# Fitting a helical minibinder to a PqqD family protein

The site on this PqqD family protein poses a mixed chemical problem. Its strands expose hydrophobic side chains among charged ones, with acidic loops nearby, so a binder has to cover a greasy surface while leaving the charges either paired or in water.

Target sequence: MLKHPQITLTDSLLNQQKYQIADDVLYRQVDTEAILLSISGGAYYSLNETSIYIWDALKNQQPLASAVDRILDEYDVERTQVLTDLQQVLQDLSAYGLISPVNLE

Starting binder, 83 residues in three helices: MSEKQVKKIIIVMLQLLADAIEALKNDKGENWEKYLYIALGIVNMARNKFEEYKDEYPELIKKYEKELDKLVKELEKEIEKYN

Modelled complex:
């Protein structure tokens, strides 16, 4: 029995899975970070500098692979670390009700 | 969470509340309920955050409670325009 939705990422799922942002999520950048607020969920979440690229892709309905590519182009980091961070960010955003998956069958 | 991180979250909440209040002032009636919902939601979130940290960071919370109170008075003025 499923207790909570889980988000698991592979390279192929980066191009297939889409998410939608909840209707009442507010965004404000502070210094190099950003804060998300969900009014209906009563939750907040901090985005670090690279996680802002993830949010931009979600907001603009772009593939998450494009956010990964941008991070790799602009930062000296390993792809496996970026994917691990992305998975954690998506899991956190989903758990706080800030995003939800959009499934096409 | 550190005092610096708590301060950042509170400042963001107050900035967004000020934005929602400004939107209420400029609204021509089309989105008034949306902006009010946002403003009241932010007030509630800020007060919950104050309650959560008032014992840990009392001077920080005391300062920003005063700032929130000012914004709530502005919000009340906007609400009264629709009575």
């Amino acid at each position: 029995m499923l207790k909570h939705p889980q988000i698991t990422l592979t390279d192929s799922l980066l191009n297939q899975q889409k998410y939608q942002i909840a209707d009442d999520v507010l965004y404000r950048q502070v210094d190099t970070e950003a804060i998300l607020l969900s009014i209906s969920g009563g939750a907040y979440y901090s985005l670090n500098e690279t996680s802002i690229y993830i949010w931009d892709a979600l907001k603009n309905q772009q593939p998450l692979a494009s956010a990964v590519d941008r991070i790799l182009d602009e930062y000296d980091v390993e792809r496996t670390q970026v994917l691990t961070d992305l998975q954690q960010v998506l899991q956190d955003l989903s758990a706080y009700g800030l995003i939800s998956p959009v499934n096409l069958e | 969470m550190s005092e610096k991180q708590v301060k950042k979250i509170i400042i963001v909440m107050l900035q967004l509340l000020a934005d929602a209040i400004e939107a209420l002032k400029n609204d021509k009636g089309e989105n008034w309920e949306k902006y009010l919902y946002i403003a009241l939601g932010i007030v509630n979130m800020a007060r919950n955050k104050f309650e959560e940290y008032k014992d840990e960071y009392p001077e920080l919370i005391k300062k920003y409670e005063k700032e929130l109170d000012k914004l709530v008075k502005e919000l009340e003025k906007e609400i009264e325009k629709y009575n």

All structures here are computed, so every effect on binding is a prediction rather than a measurement. Each design mutates the baseline, the best binder so far.

## Design 1: I to K at position 11, Y to K at position 37

Binder I11, on helix 1, has no stable target contact, while Y37, on helix 2, hydrogen-bonds to target D24 and rests against I39. Predicted affinity falls. The model cannot place this variant reliably, so contacts offer no explanation. The starting binder remains the baseline.

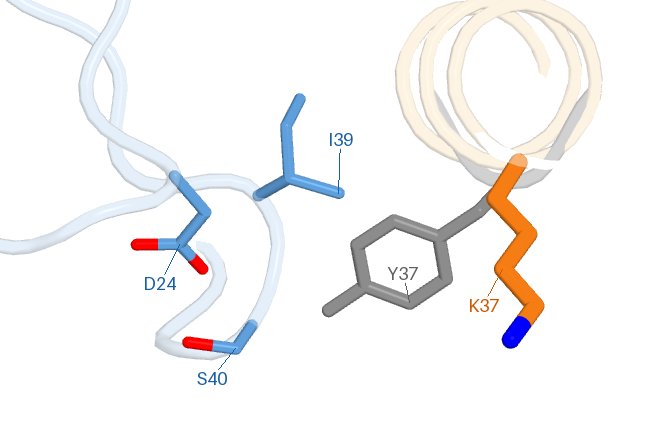
Y to K at position 37 near target D24, I39 and S40, with the old side chain gray, the new one orange and target residues blue. Here and below, any dashes link polar atoms that lie close in one sampled model; some don't hold up in repeat predictions, and the text doesn't count them.

## Design 2: I to M at position 9, L to E at position 16

On helix 1, I9 touches target Y44, and L16 lies against target L26 and L37. Predicted binding is about the same, and neither mutation is kept. M9 still meets Y44, while E16 keeps L37 and trades L26 for a salt bridge with target R28. The ion pair may offset the lost packing.

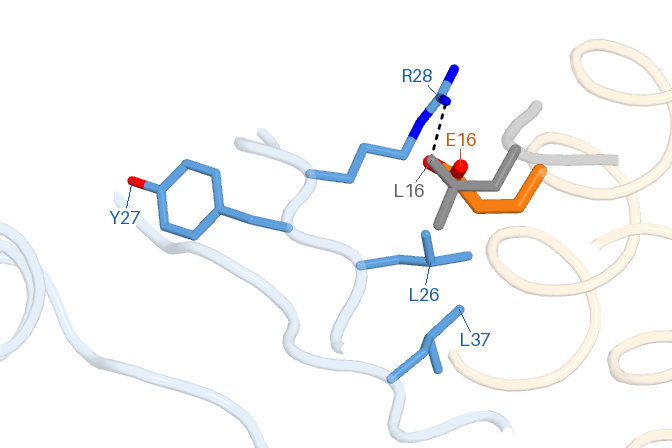
L to E at position 16, with target L26, Y27, R28 and L37.

## Design 3: Q to R at position 5, L to F at position 16

Q5, early in helix 1, has no regular partner, and L16 touches target L26 and L37. The result is a large predicted gain, and this becomes the baseline.

R5 forms a salt bridge with target E33 and a hydrogen bond to S46. F16 spans target L26, Y27, R28 and L37, and binder Q15 now also leans on R28. The ring probably covers this strand more fully while the arginine pairs with an acid, but their separate shares are unknown.

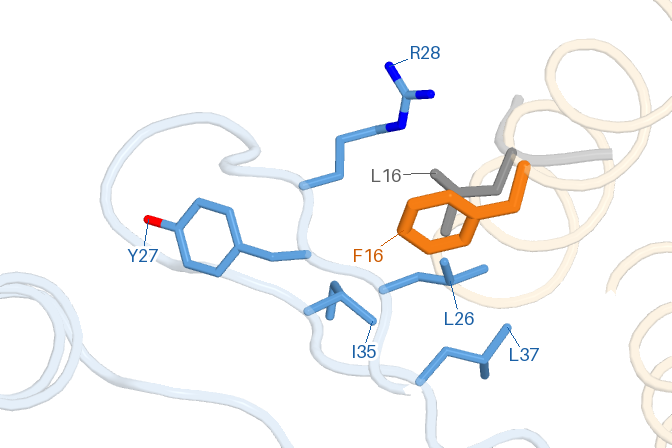
L to F at position 16, with target L26, Y27, R28, I35 and L37.

## Design 4: E to D at position 80

E80 sits on helix 3, away from the interface. Predicted affinity holds steady, and the baseline stays. D80 also makes no target contact, so shortening this acid probably matters little.

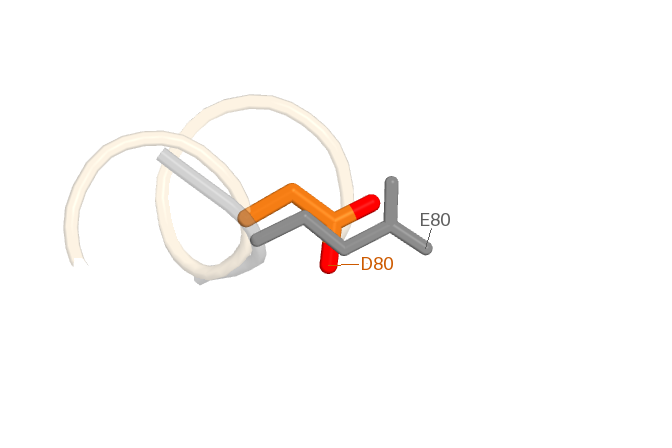
E to D at position 80, with no target residue near enough to draw.

## Design 5: R to W at position 5, F to N at position 16

R5 engages target E33 and S46, and F16 covers target L26, Y27, R28 and L37. Predicted affinity falls sharply, and both mutations are dropped. W5 lies against target I35 and S46 without the salt bridge, and N16 reaches only L26 and L37. Either loss could outweigh the new contacts, which include binder V12 on target L37.

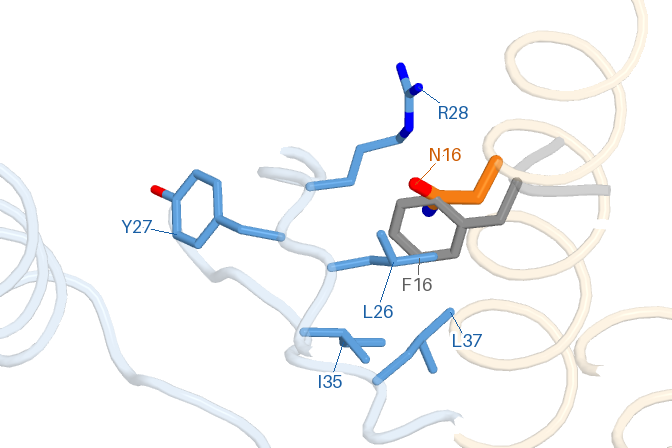
F to N at position 16, with target L26, Y27, R28, I35 and L37.

## Design 6: G to R at position 41

Binder G41, on helix 2, only grazes target I39. The mutation is predicted to impair binding and is set aside. R41 contacts I39 and hydrogen-bonds to the target backbone at I39 and S40. However, binder Y37 loses its hydrogen bond to target D24, and binder M45 loses target I39 and A43. The long side chain seems to gain its contacts by unsettling its neighbors.

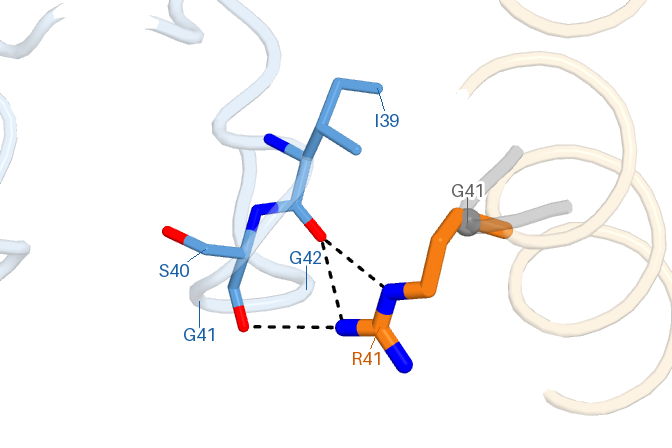
G to R at binder position 41, with target I39, S40, G41 and G42.

## Design 7: Y to E at position 37

Y37 lies against target D24 and I39 and hydrogen-bonds to D24. By the model, the variant is far less likely to bind, so tyrosine stays. E37 holds no lasting contact and may be repelled by D24. Lysine here also accompanied a predicted loss, which suggests that the ring and hydroxyl matter beyond charge.

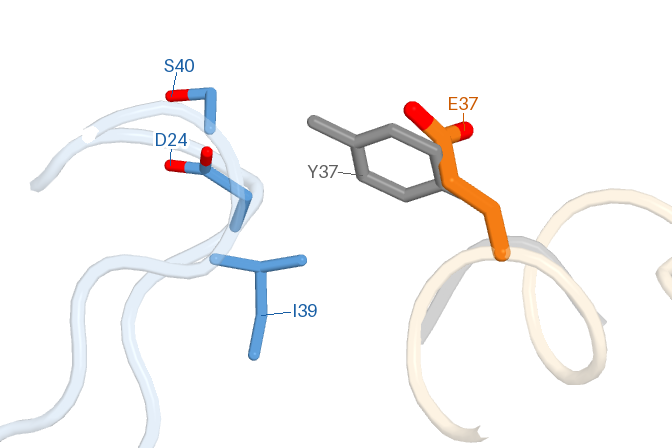
Y to E at position 37, with target D24, I39 and S40.

## Design 8: K to F at position 34

K34, on helix 2, makes no consistent target contact. Predicted affinity rises, and F34 joins the baseline. The ring settles against target D23, and binder I38 gains contacts with target D24 and I39. Although this loop is acidic, a broad ring apparently seats helix 2 against it better than a flexible lysine does.

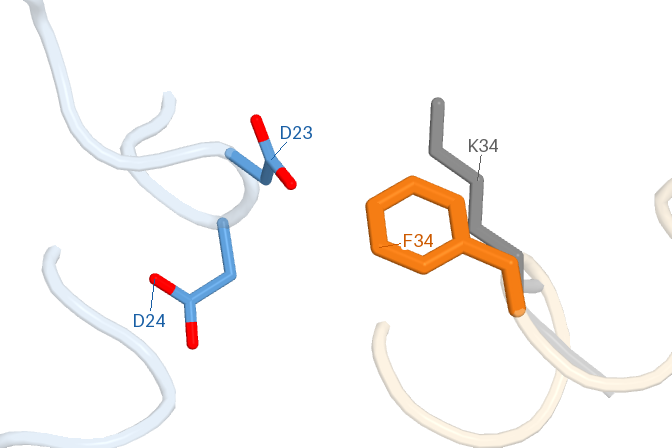
K to F at position 34, with target D23 and D24.

## Design 9: I to V at position 9

In the baseline, I9 touches target I35 and Y44. The mutation brings a predicted loss and is not kept. V9 retains Y44 but misses I35, probably because it is too short to span them.

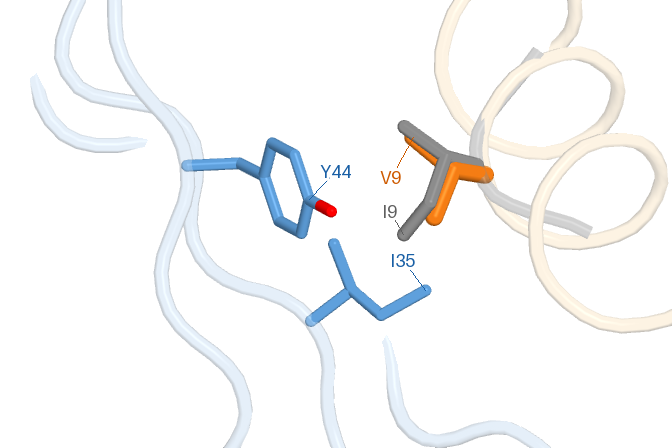
I to V at position 9, with target I35 and Y44.

## Design 10: I to H at position 9, M to L at position 45

I9 spans target I35 and Y44, while M45, on helix 2, covers target L37, I39, G42 and A43. Predicted affinity falls steeply, leaving the baseline in place. H9 keeps both partners and hydrogen-bonds to Y44, but L45 misses I39 and binder K8 loses its salt bridge to target E33. Burying a polar ring or losing methionine's reach could each be responsible.

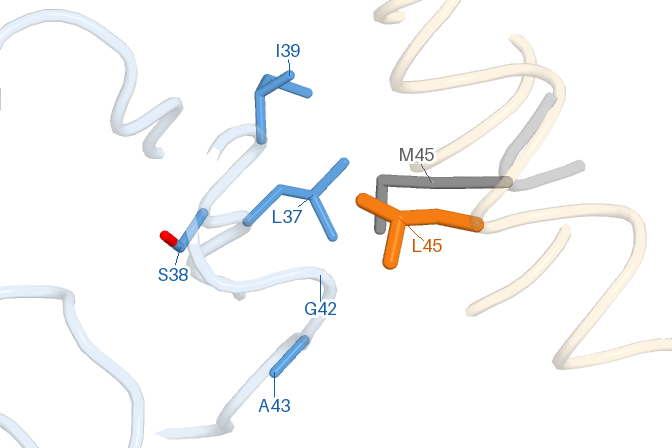
M to L at position 45, with target L37, S38, I39, G42 and A43.

## Design 11: F to L at position 16, I to A at position 38

F16 covers target L26, Y27, R28 and L37, and I38, on helix 2, meets target D24, L26 and I39. The predicted loss is large, and neither mutation is kept. No dependable bound arrangement emerges. Shrinking both side chains plausibly strips the packing around L26, though there are no contacts to confirm it.

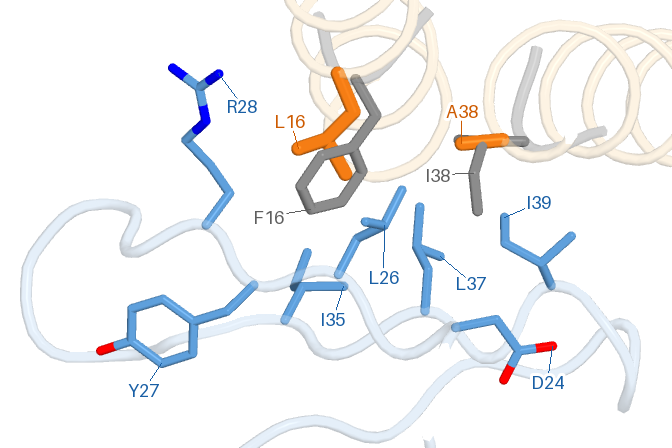
F to L at position 16 and I to A at position 38, with target residues including D24, L26, R28, L37 and I39.

## Design 12: M to P at position 1, K to Q at position 49

M1, at the binder's N terminus, and K49, on helix 2, each just brush target Y44. By the model, this design is more likely to bind, and both mutations carry forward.

P1 has no stable contact, and Q49 still only brushes Y44. Binder M13 gains Y44, while R5, V12 and M45 lose target S46, R28 and I39, respectively. The binder may settle a little differently, but the contacts do not clearly explain the gain or assign it to either mutation.

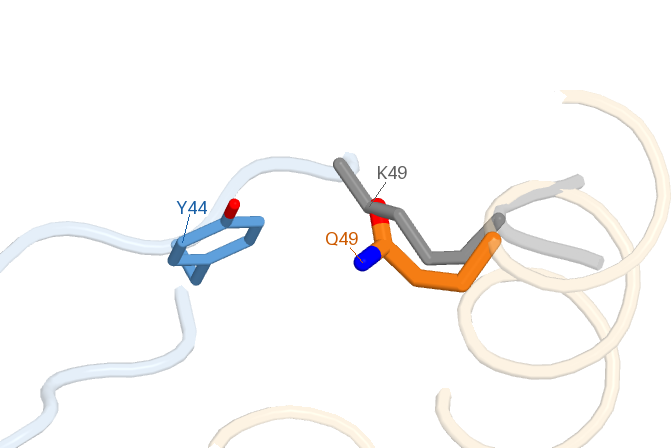
K to Q at position 49, with target Y44.

## Design 13: Q to E at position 15, A to L at position 23

On helix 1, Q15 lies along target R28 and hydrogen-bonds to it, while A23 has no target partner. Predicted affinity is essentially unchanged, and the baseline stands. E15 forms a salt bridge with R28, and L23 stays out of contact. One polar interaction appears to replace another of similar worth.

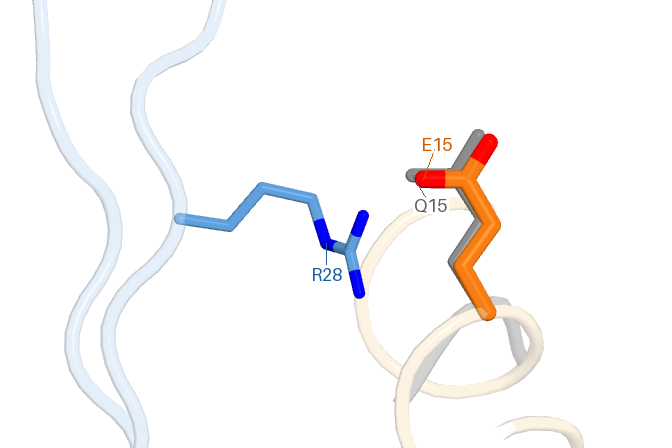
Q to E at position 15, with target R28.

## Design 14: F to L at position 34, I to K at position 42

F34 rests on target D23 and D24, and I42, also on helix 2, touches target L26. The pair is predicted to impair binding severely and is dropped. The binder's placement becomes uncertain. A charge beside hydrophobic L26 is a plausible cause, as is removal of the ring at position 34.

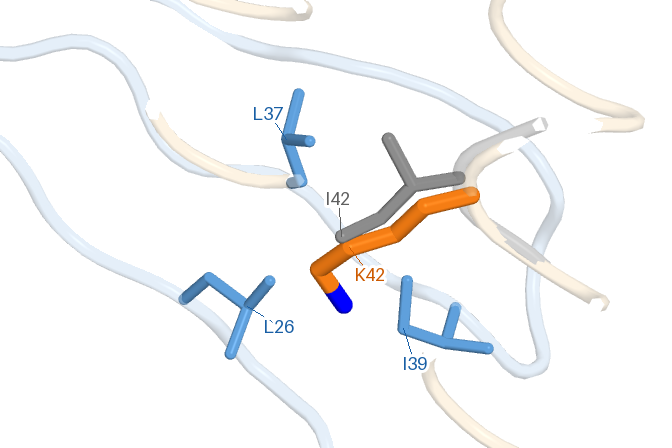
I to K at position 42, laid onto the baseline's pose, with target L26, L37 and I39.

## Design 15: I to Y at position 38, Q to R at position 49

I38 contacts target D24, L26 and I39, and Q49 skims target Y44. A large predicted loss follows, so the baseline holds. Y38 keeps the same partners and R49 lies against Y44, but binder F34 leaves target D23 and D24. The bulkier tyrosine may lift that end of helix 2, although an effect of R49 cannot be excluded.

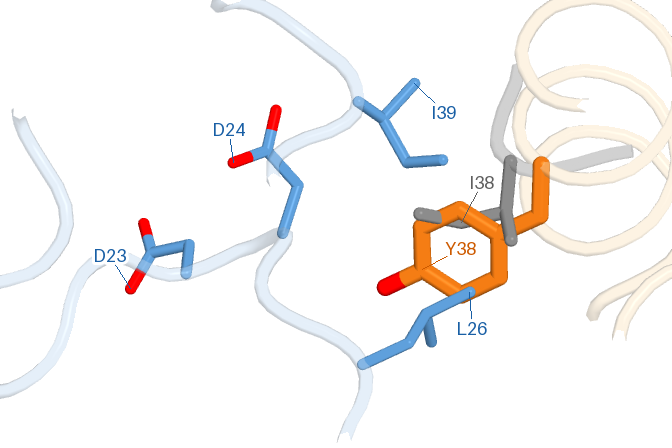
I to Y at position 38, with target D23, D24, L26 and I39.

## Design 16: K to A at position 8, I to D at position 9

K8, on helix 1, touches target V30 and forms salt bridges with D31 and E33, while I9 spans target I35 and Y44. Predicted affinity falls sharply, and both mutations are discarded. A8 contacts nothing consistently. D9 touches and hydrogen-bonds to Y44 but misses I35, and binder M13 loses target L37. Removing ion pairs and placing an acid on a nonpolar patch may both be costly.

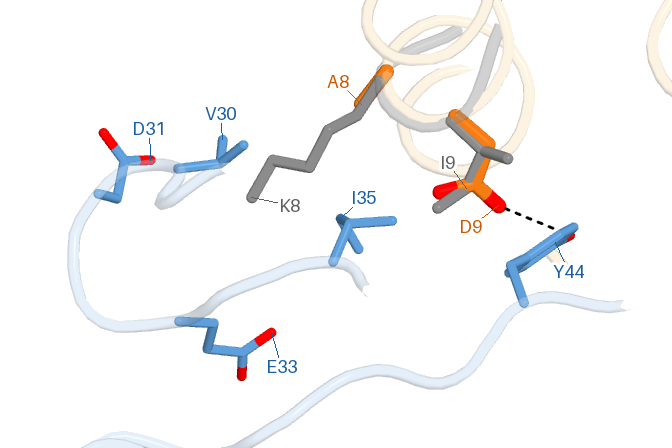
I to D at position 9 and K to A at position 8, with target V30, D31, E33, I35 and Y44.

## Design 17: F to L at position 16, I to G at position 38

F16 covers target L26, Y27, R28 and L37, and I38 meets target D24, L26 and I39. The model rates this variant much less likely to bind, and it is not kept. L16 loses Y27, G38 retains only a faint touch on I39, and binder F34 loses target D23. As in design 11, the smaller residues probably underfill the interface, and glycine may also weaken the helix.

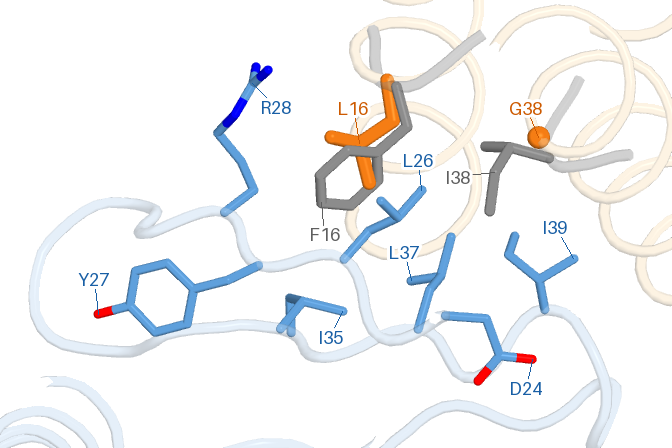
F to L at position 16 and I to G at position 38, with target residues including D24, L26, Y27, L37 and I39.

## Design 18: M to W at position 13

M13, on helix 1, sits against target L37 and Y44. The predicted loss is large, so methionine stays. W13 touches the same residues and binder V12 regains target R28, so the contacts do not explain the result. The rigid indole may be too bulky here.

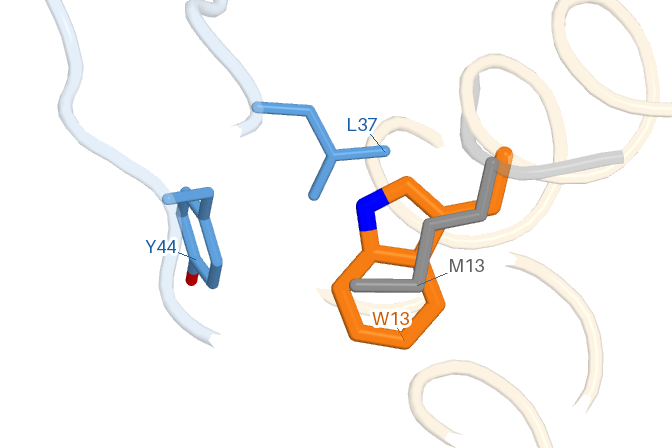
M to W at position 13, with target L37 and Y44.

## Design 19: Q to E at position 15, E to N at position 76

Q15 touches and hydrogen-bonds to target R28, and E76, on helix 3, has no target partner. Predicted binding stays about level, and neither mutation is adopted. E15 again pairs with R28, while N76 makes no contact, suggesting that position 15 accepts either the amide or the acid.

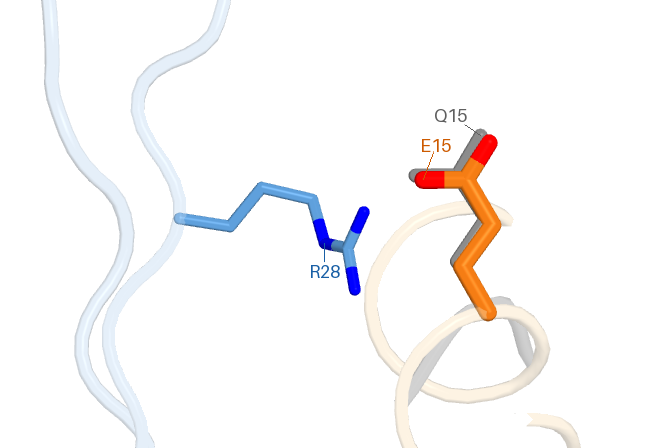
Q to E at position 15, beside target R28.

## The final binder

Design 12 is the best overall, with a large predicted gain over the start. It carries M to P at position 1, Q to R at position 5, L to F at position 16, K to F at position 34 and K to Q at position 49.

Final sequence: PSEKRVKKIIIVMLQFLADAIEALKNDKGENWEFYLYIALGIVNMARNQFEEYKDEYPELIKKYEKELDKLVKELEKEIEKYN

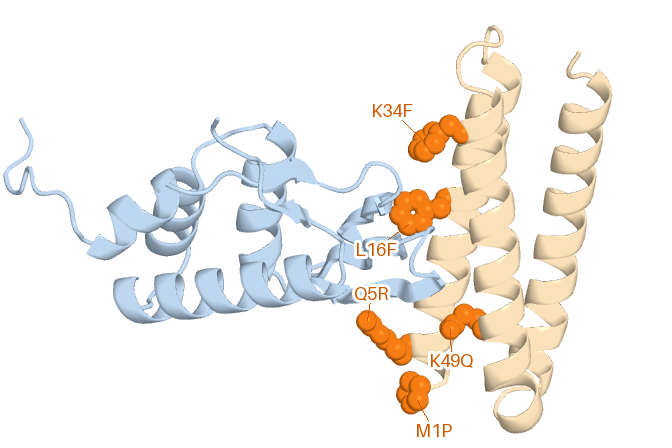
The final complex, with the target pale blue, the binder pale orange and side chains that differ from the start as orange spheres.

## What this target wants

The predictions favor a closely fitted hydrophobic center built from helices 1 and 2. Binder F16 covers the strand around target L26, with I38 and I42 alongside. Binder I9, V12, M13 and M45 cover the patch formed by target I35, L37 and Y44. Size matters in both directions, since valine at position 9 and tryptophan at position 13 each lower predicted affinity.

At the rim, the model favors aromatic binder residues, F34 and Y37, against the loop bearing target D23 and D24. Positive side chains at binder positions 5 and 8 meet the acidic patch of target D31 and E33. Binder D19 and either Q or E at position 15 engage target R28. Binder P1 and Q49 are favored as a pair, for unclear reasons.

The predictions argue against a charged residue at position 37 and arginine at position 41. Paired mutations also caution, less directly, against polar residues at position 9, lysine at position 42, and shrinking or enlarging I38. An added hydrogen bond is not expected to pay for disturbed packing.